# Tuning a nanobody against a ParE toxin

The target was ParE from Opitutae, the toxin of the type II toxin-antitoxin system parDE.

Target sequence: MRIILRREAEIELIAAAQYYESIRPGLGAAFLNEAENAFGALVQFPAQWRVIQANVRRGLLRRFPYAFYYWEKIPREELEILSISHSKRHPLYWISRHES

Starting nanobody (VHH): QVQLVESGGGVVQTGDSLMLSCTVSGHTFGIFYMGWFRQTPRKQREFVAAISWRSGSTIYGNSVKGRFTVSRDNAKNMVYLRMNSLKPEDTAVYFCAVSEAYTLKRGAPESYDYWGQGTQVTVSS

A model of the two together, with the target as the first chain:
Amino acid sequence: MRIILRREAEIELIAAAQYYESIRPGLGAAFLNEAENAFGALVQFPAQWRVIQANVRRGLLRRFPYAFYYWEKIPREELEILSISHSKRHPLYWISRHES
Amino acid sequence: QVQLVESGGGVVQTGDSLMLSCTVSGHTFGIFYMGWFRQTPRKQREFVAAISWRSGSTIYGNSVKGRFTVSRDNAKNMVYLRMNSLKPEDTAVYFCAVSEAYTLKRGAPESYDYWGQGTQVTVSS
């Protein structure tokens, strides 16, 4: 099982890390490490988060108020991260990414 | 497509230091890991080091830990391998590799999607 990021999700991840780094040196790196730890858990337990729309699941980071949205790309045995956003953002703001 | 070009190889003496560079060109979004591997005629490809492109976290093969340092420059799309205290056993072709996916097996060659052509490092006794 492998985790890949949609380009929009990569942009969002980097923007969040830059934001946290601007608050305190090293906090952006901590955010990125937290995201990588969440991806490690997904590789082991890809269905641990409930489906919220169609075949897309919503996970939460432990230490940061951020959600990530993902789905399984069959038959490639890959999980694609469609988006990473603040947990209060509208839960379906990414929907057009999944349909394209 | 992603293209990788290694440079900095050469012939050095036991105890010397050497720095390898790997230039990444083409589409570079989605990179998770940059890795260094090495190969000798008698052995399978050996993991040397890897760095997470975004977080900068590193892992090393046991035979090089403490002597080699992997680093990256995201602005220049480069990854480096600084090799200190070189030994004849370090003689090999060194390959740069890129993974566009997260996996738990960062030291496995099959986890990497793109490979460079390699650069020769020869350590004389």

Residues are numbered sequentially along each chain, not by an antibody scheme. The site combined the target's N-terminal strand (R2 to L5) with helical surfaces bearing the acidic E10 and E36 and hydrophobic residues such as L13, I14, L32, F39 and V43.

All structures and effects on binding here came from computation rather than experiment. Each mutant was made from, and compared with, the baseline, meaning the best design so far. Mutations always refer to the nanobody.

## 1. S99->N

This CDR3 mutation was predicted to impair binding. S99 had no stable contact with the target, yet the mutant could not be placed reliably. The contacts did not explain the loss.

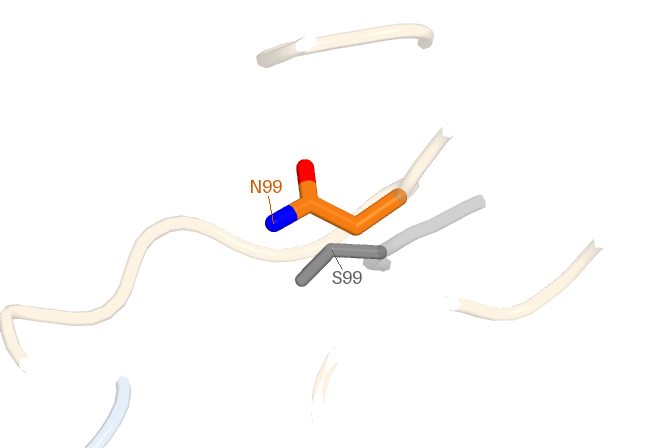
S99->N, with no target residue close enough to draw; close-ups show the old side chain in gray, the new in orange and target residues in blue. Only one of the repeated predictions is pictured each time, with dashes for its possible hydrogen bonds; some don't hold up in repeat predictions, and the text doesn't count them.

## 2. S52->D

Predicted affinity decreased sharply. S52 in CDR2 had hydrogen-bonded to target E36, and the mutant had no dependable binding mode. Aspartate probably set one negative charge against another.

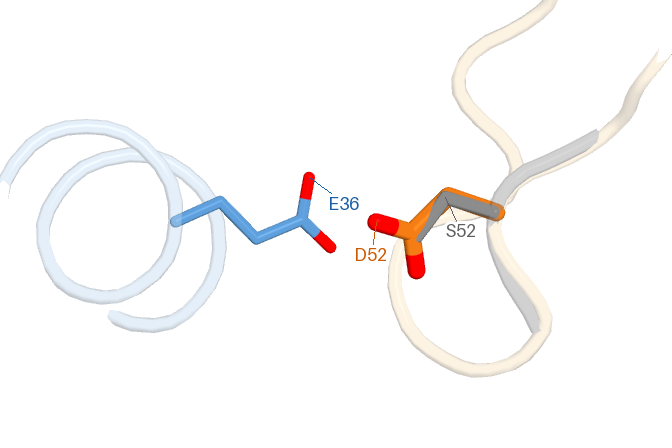
S52->D laid onto the earlier design's pose, with target E36.

## 3. G30->M

Predicted binding was essentially unchanged. In CDR1, the backbone hydrogen bond from G30 to target E10 gave way to methionine resting against E10, while binder F29 lost touch with target R7. The new packing may have offset those losses. The baseline kept glycine.

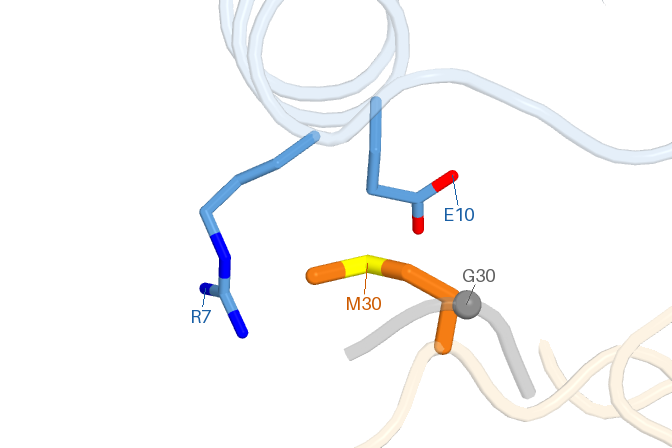
G30->M, with target R7 and E10.

## 4. G30->K + S52->T

This pair was predicted to be harmful. The original residues had hydrogen-bonded to target E10 and E36, respectively, and the mutant's placement was uncertain. Threonine retains a hydroxyl, but its methyl group may have crowded the site. Neither mutation could be blamed individually.

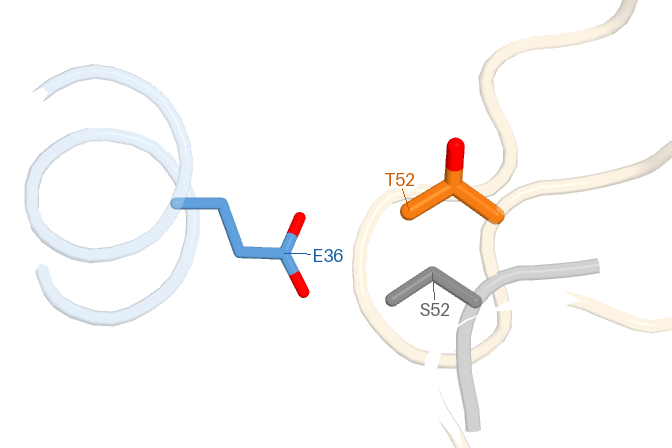
S52->T, with target E36.

## 5. S52->Y

The mutant was expected to be a weaker binder, and no trustworthy complex emerged. Tyrosine holds its hydroxyl much farther from the backbone than serine does, probably too far to reproduce the bond to target E36.

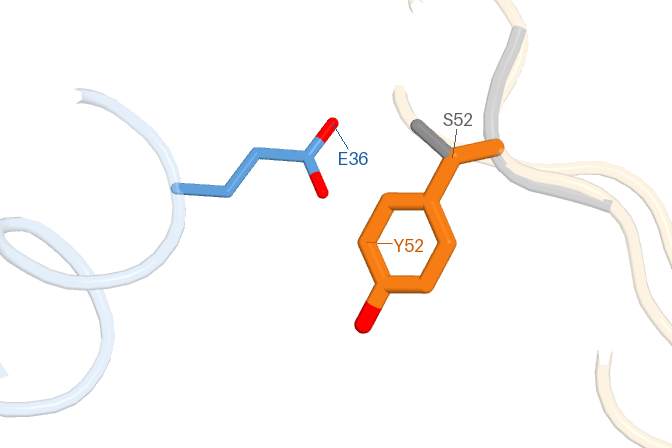
S52->Y laid onto the earlier design's pose, with target E36.

## 6. G30->D + Y102->D

Predicted binding was greatly reduced, and the mutant's position was unresolved. G30 had bonded to target E10. In CDR3, Y102 had formed a backbone-to-backbone hydrogen bond with target I3 and covered F39, G40 and V43. A carboxylate beside E10, another on that hydrophobic patch, or both could have been responsible.

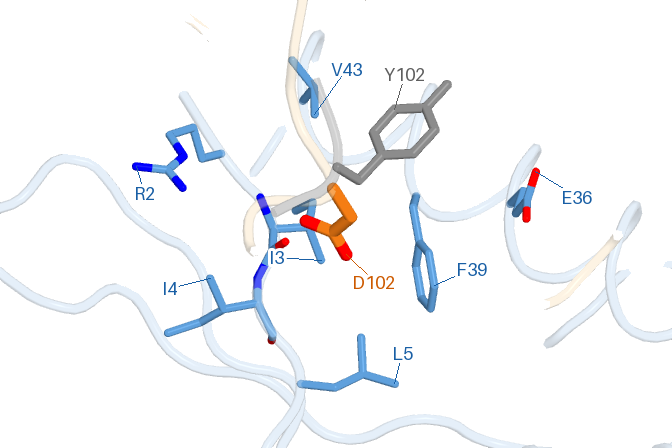
Y102->D laid onto the earlier design's pose, with target residues including I3, F39 and V43.

## 7. A101->W

This mutation was predicted to be very harmful. A101 in CDR3 had lain against target R2, and the mutant could not be positioned with confidence. The bulky indole may have kept the loop from approaching the target's strand.

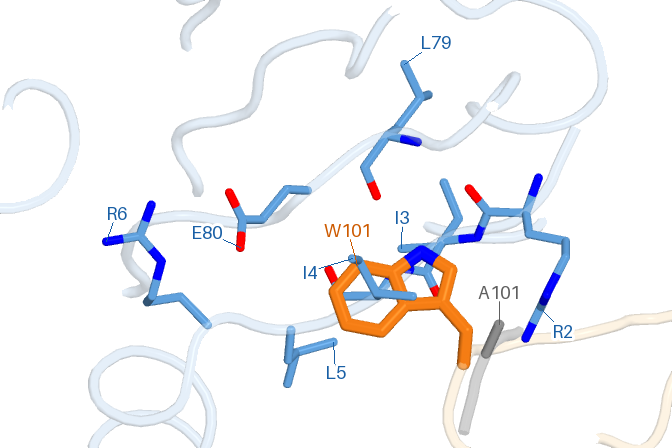
A101->W laid onto the earlier design's pose, with target residues including R2, I3, I4 and L5.

## 8. S52->R

Predicted affinity decreased. Arginine could in principle pair with target E36, but serine's hydrogen bond gave way to an uncertain binding mode. Together with the earlier substitutions, this suggested that size mattered here as well as charge.

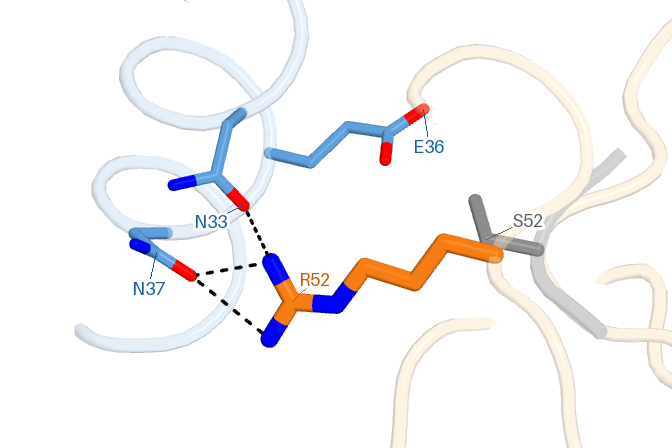
S52->R, with target N33, E36 and N37.

## 9. F29->L + S52->Y

A much weaker binder was expected, and no reliable arrangement was found. F29 in CDR1 had rested on target R7 and E10, and S52 had bonded to E36. The predicted loss exceeded that of S52->Y alone, suggesting that leucine replaced the flat ring poorly, at least in this combination.

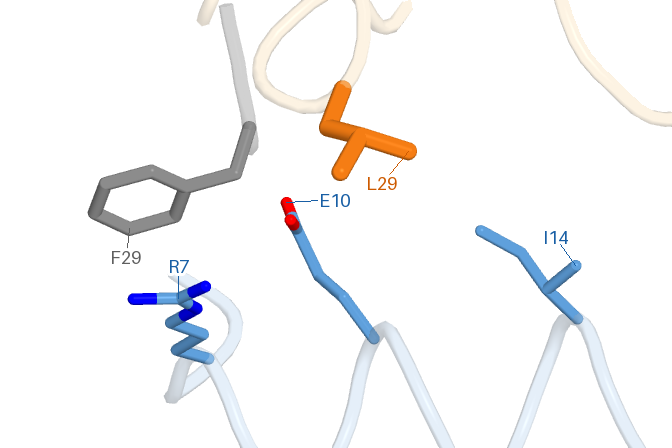
F29->L, with target R7, E10 and I14.

## 10. W53->R + Y102->F

This pair was predicted to improve binding. W53 in CDR2 had made no lasting contact, whereas R53 formed a salt bridge with target E10. F102 kept the backbone bond to target I3 and the contacts with F39, G40 and V43, and it also nestled against I3. Charge pairing and a less polar ring were both plausible contributors, but were not separated. Both mutations entered the baseline.

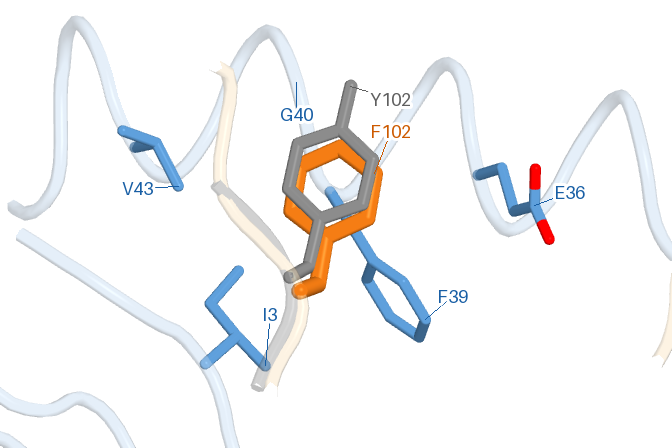
Y102->F, with target I3, E36, F39, G40 and V43.

## 11. F29->Y

Predicted affinity increased. Tyrosine lay against target R7 and E10 just as phenylalanine had, so the contacts did not account for the gain. A ring with a hydroxyl may simply have suited these charged neighbours better. Y29 was carried forward.

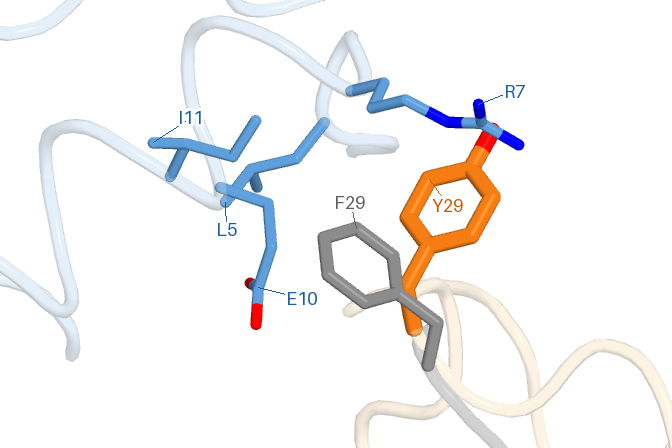
F29->Y, with target L5, R7, E10 and I11.

## 12. R54->Y

The mutation was predicted to be helpful. R54 in CDR2 had formed a salt bridge with target E10 and touched I14 and L32. Y54 hydrogen-bonded to E10 instead and settled against L5, E10, L13 and I14. Elsewhere, binder G30 regained its backbone bond to E10, while binder F32 and S55 gained contacts with target E36 and N33, respectively.

With binder R53 already pairing with E10, a ring that filled the hydrophobic surface and still offered a hydrogen bond was probably worth more than a second positive charge. This mutant became the baseline.

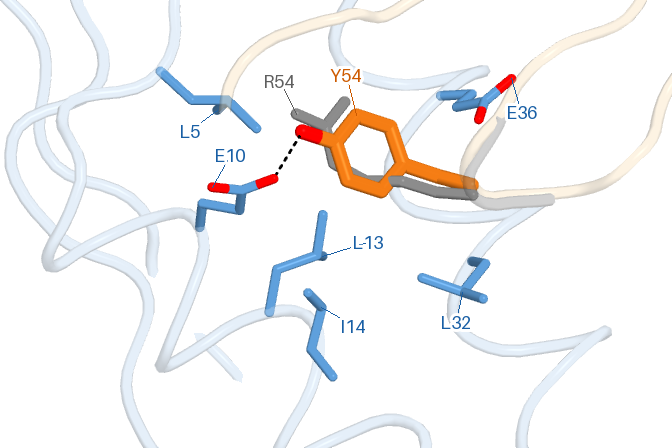
R54->Y, with target L5, E10, L13, I14, L32 and E36.

## 13. Y54->P

Predicted binding was reduced. Proline only grazed target L32 and E36, giving up tyrosine's packing and its bond to E10, and binder S55 lost contact with target N33. Proline was probably too short to fill this space and may have reshaped the loop.

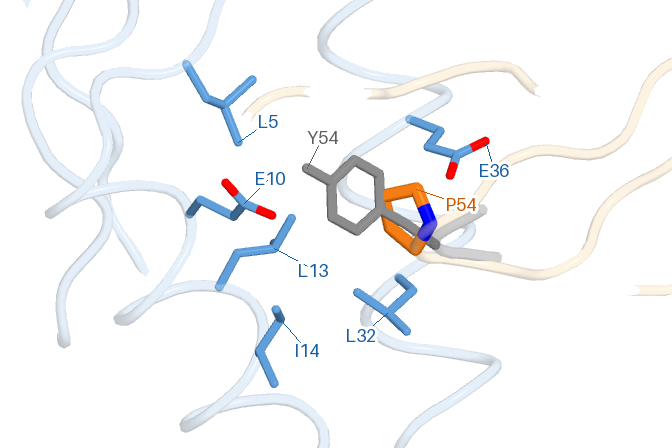
Y54->P, with target L5, E10, L13, I14, L32 and E36.

## 14. F32->R + D113->Q

Predicted affinity fell steeply. F32 in CDR1 had covered target L5, E36 and F39, but arginine merely brushed L5 and E10. In CDR3, glutamine lost D113's salt bridge to target R2. Binder G30 and R53 also lost their bonds to E10, and Y54 left L5.

New contacts from binder S57, L104 and R106 to target N33, A41 and N37, respectively, suggested a shifted interface but did not compensate. Either mutation could have driven the loss.

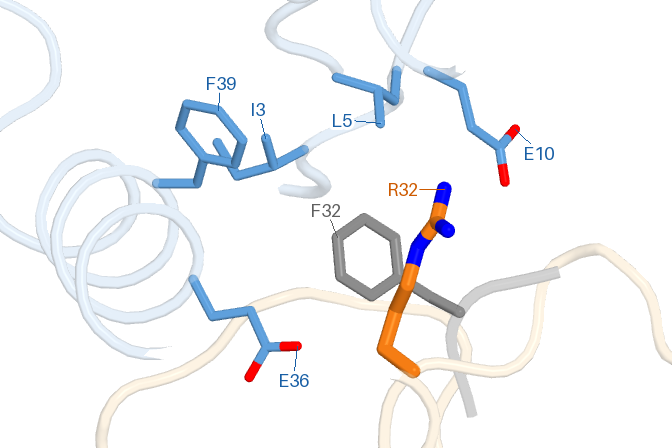
F32->R, with target I3, L5, E10, E36 and F39.

## 15. S55->Y + L104->A

These mutations were predicted to impair binding severely, and the complex became uncertain. S55 in CDR2 had touched target L32 and N33 and bonded to E36 through both backbone and side chain. L104 in CDR3 had leaned on target V43 and Q44. Crowding at the first position or lost packing at the second could explain the result.

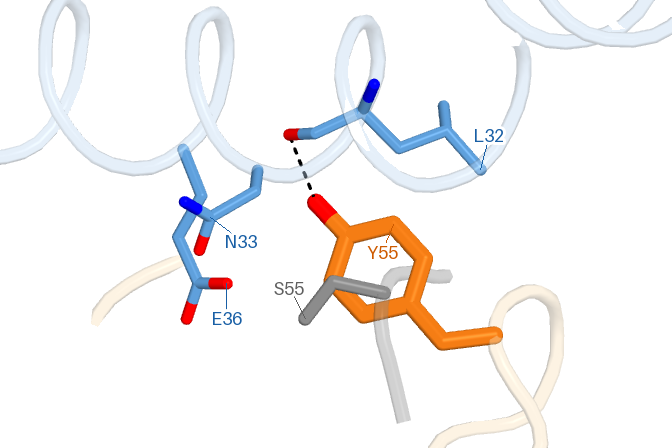
S55->Y, with target L32, N33 and E36.

## 16. Y54->L + F102->Y

This mutant was expected to be a far weaker binder. L54 touched target I14 and L32 but lost the contacts with L5, L13 and E10, including the hydrogen bond. Y102 retained all of phenylalanine's contacts except E36. Binder F32 also left E36, and S55 lost its N33 contact and backbone bond to E36. The larger contact changes pointed toward position 54, although the pair did not isolate it.

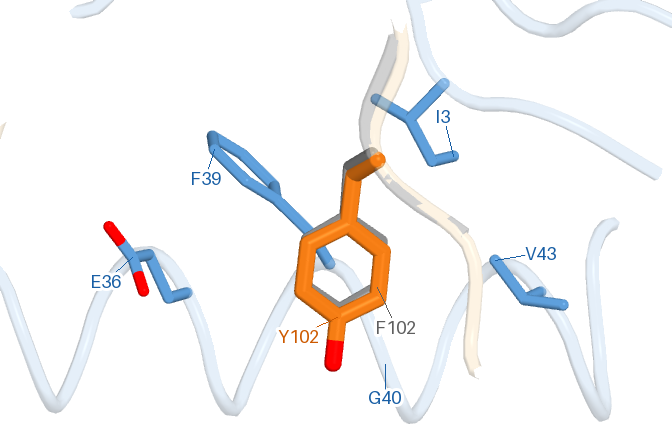
F102->Y, with target I3, E36, F39, G40 and V43.

## 17. G30->R

This mutation was predicted to be harmless, though no improvement. Arginine replaced glycine's backbone bond to target E10 with only glancing contacts at L5 and E10, and formed no salt bridge. As with methionine, a long flexible side chain seemed tolerated. Glycine stayed in the baseline.

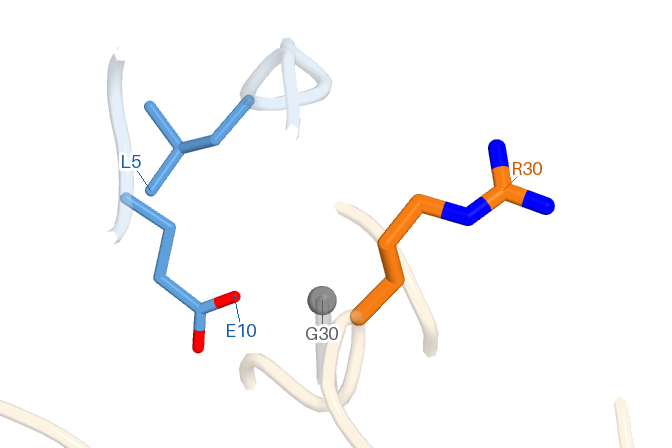
G30->R, with target L5 and E10.

## 18. F102->A

Predicted affinity decreased. Alanine preserved the backbone bond to target I3 and still touched I3 and F39, but no longer reached E36, G40 or V43. Binder L104 moved from target V43 and Q44 to G40, and binder Y54 gained target L32. The ring apparently both covered the patch and helped position L104.

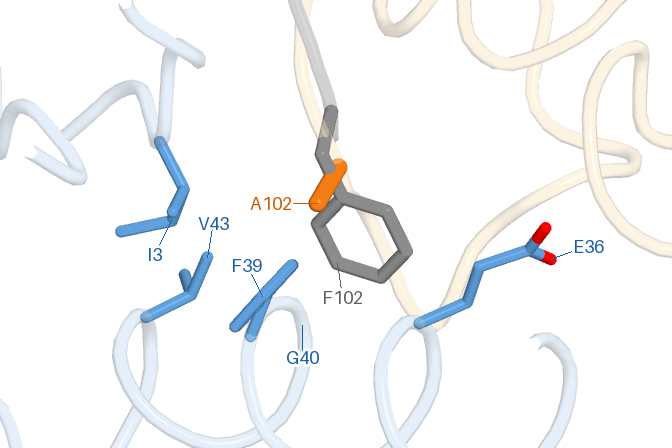
F102->A, with target I3, E36, F39, G40 and V43.

## The resulting design

The best design was mutant 12, carrying F29->Y + W53->R + R54->Y + Y102->F. Its modelled interface was confident, and its predicted binding was greatly improved over the start.

Final sequence: QVQLVESGGGVVQTGDSLMLSCTVSGHTYGIFYMGWFRQTPRKQREFVAAISRYSGSTIYGNSVKGRFTVSRDNAKNMVYLRMNSLKPEDTAVYFCAVSEAFTLKRGAPESYDYWGQGTQVTVSS

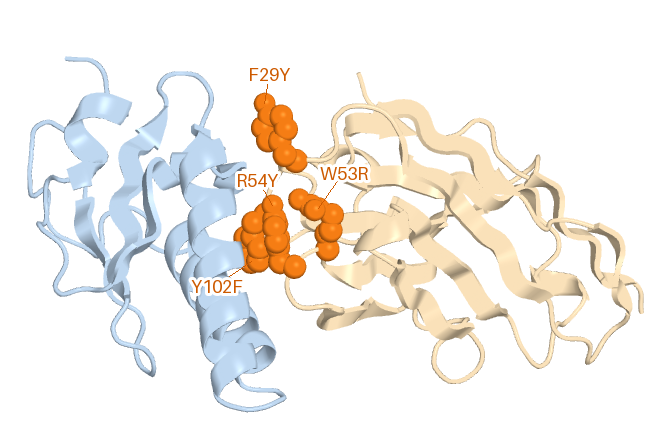
The whole final complex, with the target pale blue, the binder pale orange and side chains that differ from the start as orange spheres.

## What this target wants from a binder

Around target E10, the predictions favored tyrosine at binder position 54, hydrogen-bonding while covering L5, L13 and I14, and tyrosine at 29 against R7. They also favored a salt-bridging arginine at 53, introduced together with phenylalanine at 102. That ring covered target F39, G40 and V43 while its backbone paired with I3.

Small residues were preferred at two positions: serine at 52, bonding to target E36, and alanine at 101, beside R2. Binder F32, S55, L104 and D113 also carried the interface, although they were changed only in pairs. Position 30 accepted methionine or arginine without gain.

The predictions argued against acidic residues facing the target's glutamates, bulk at 52 or 101, and removing the aromatic rings at 54 or 102. Even S99, which made no steady contact, did not tolerate asparagine.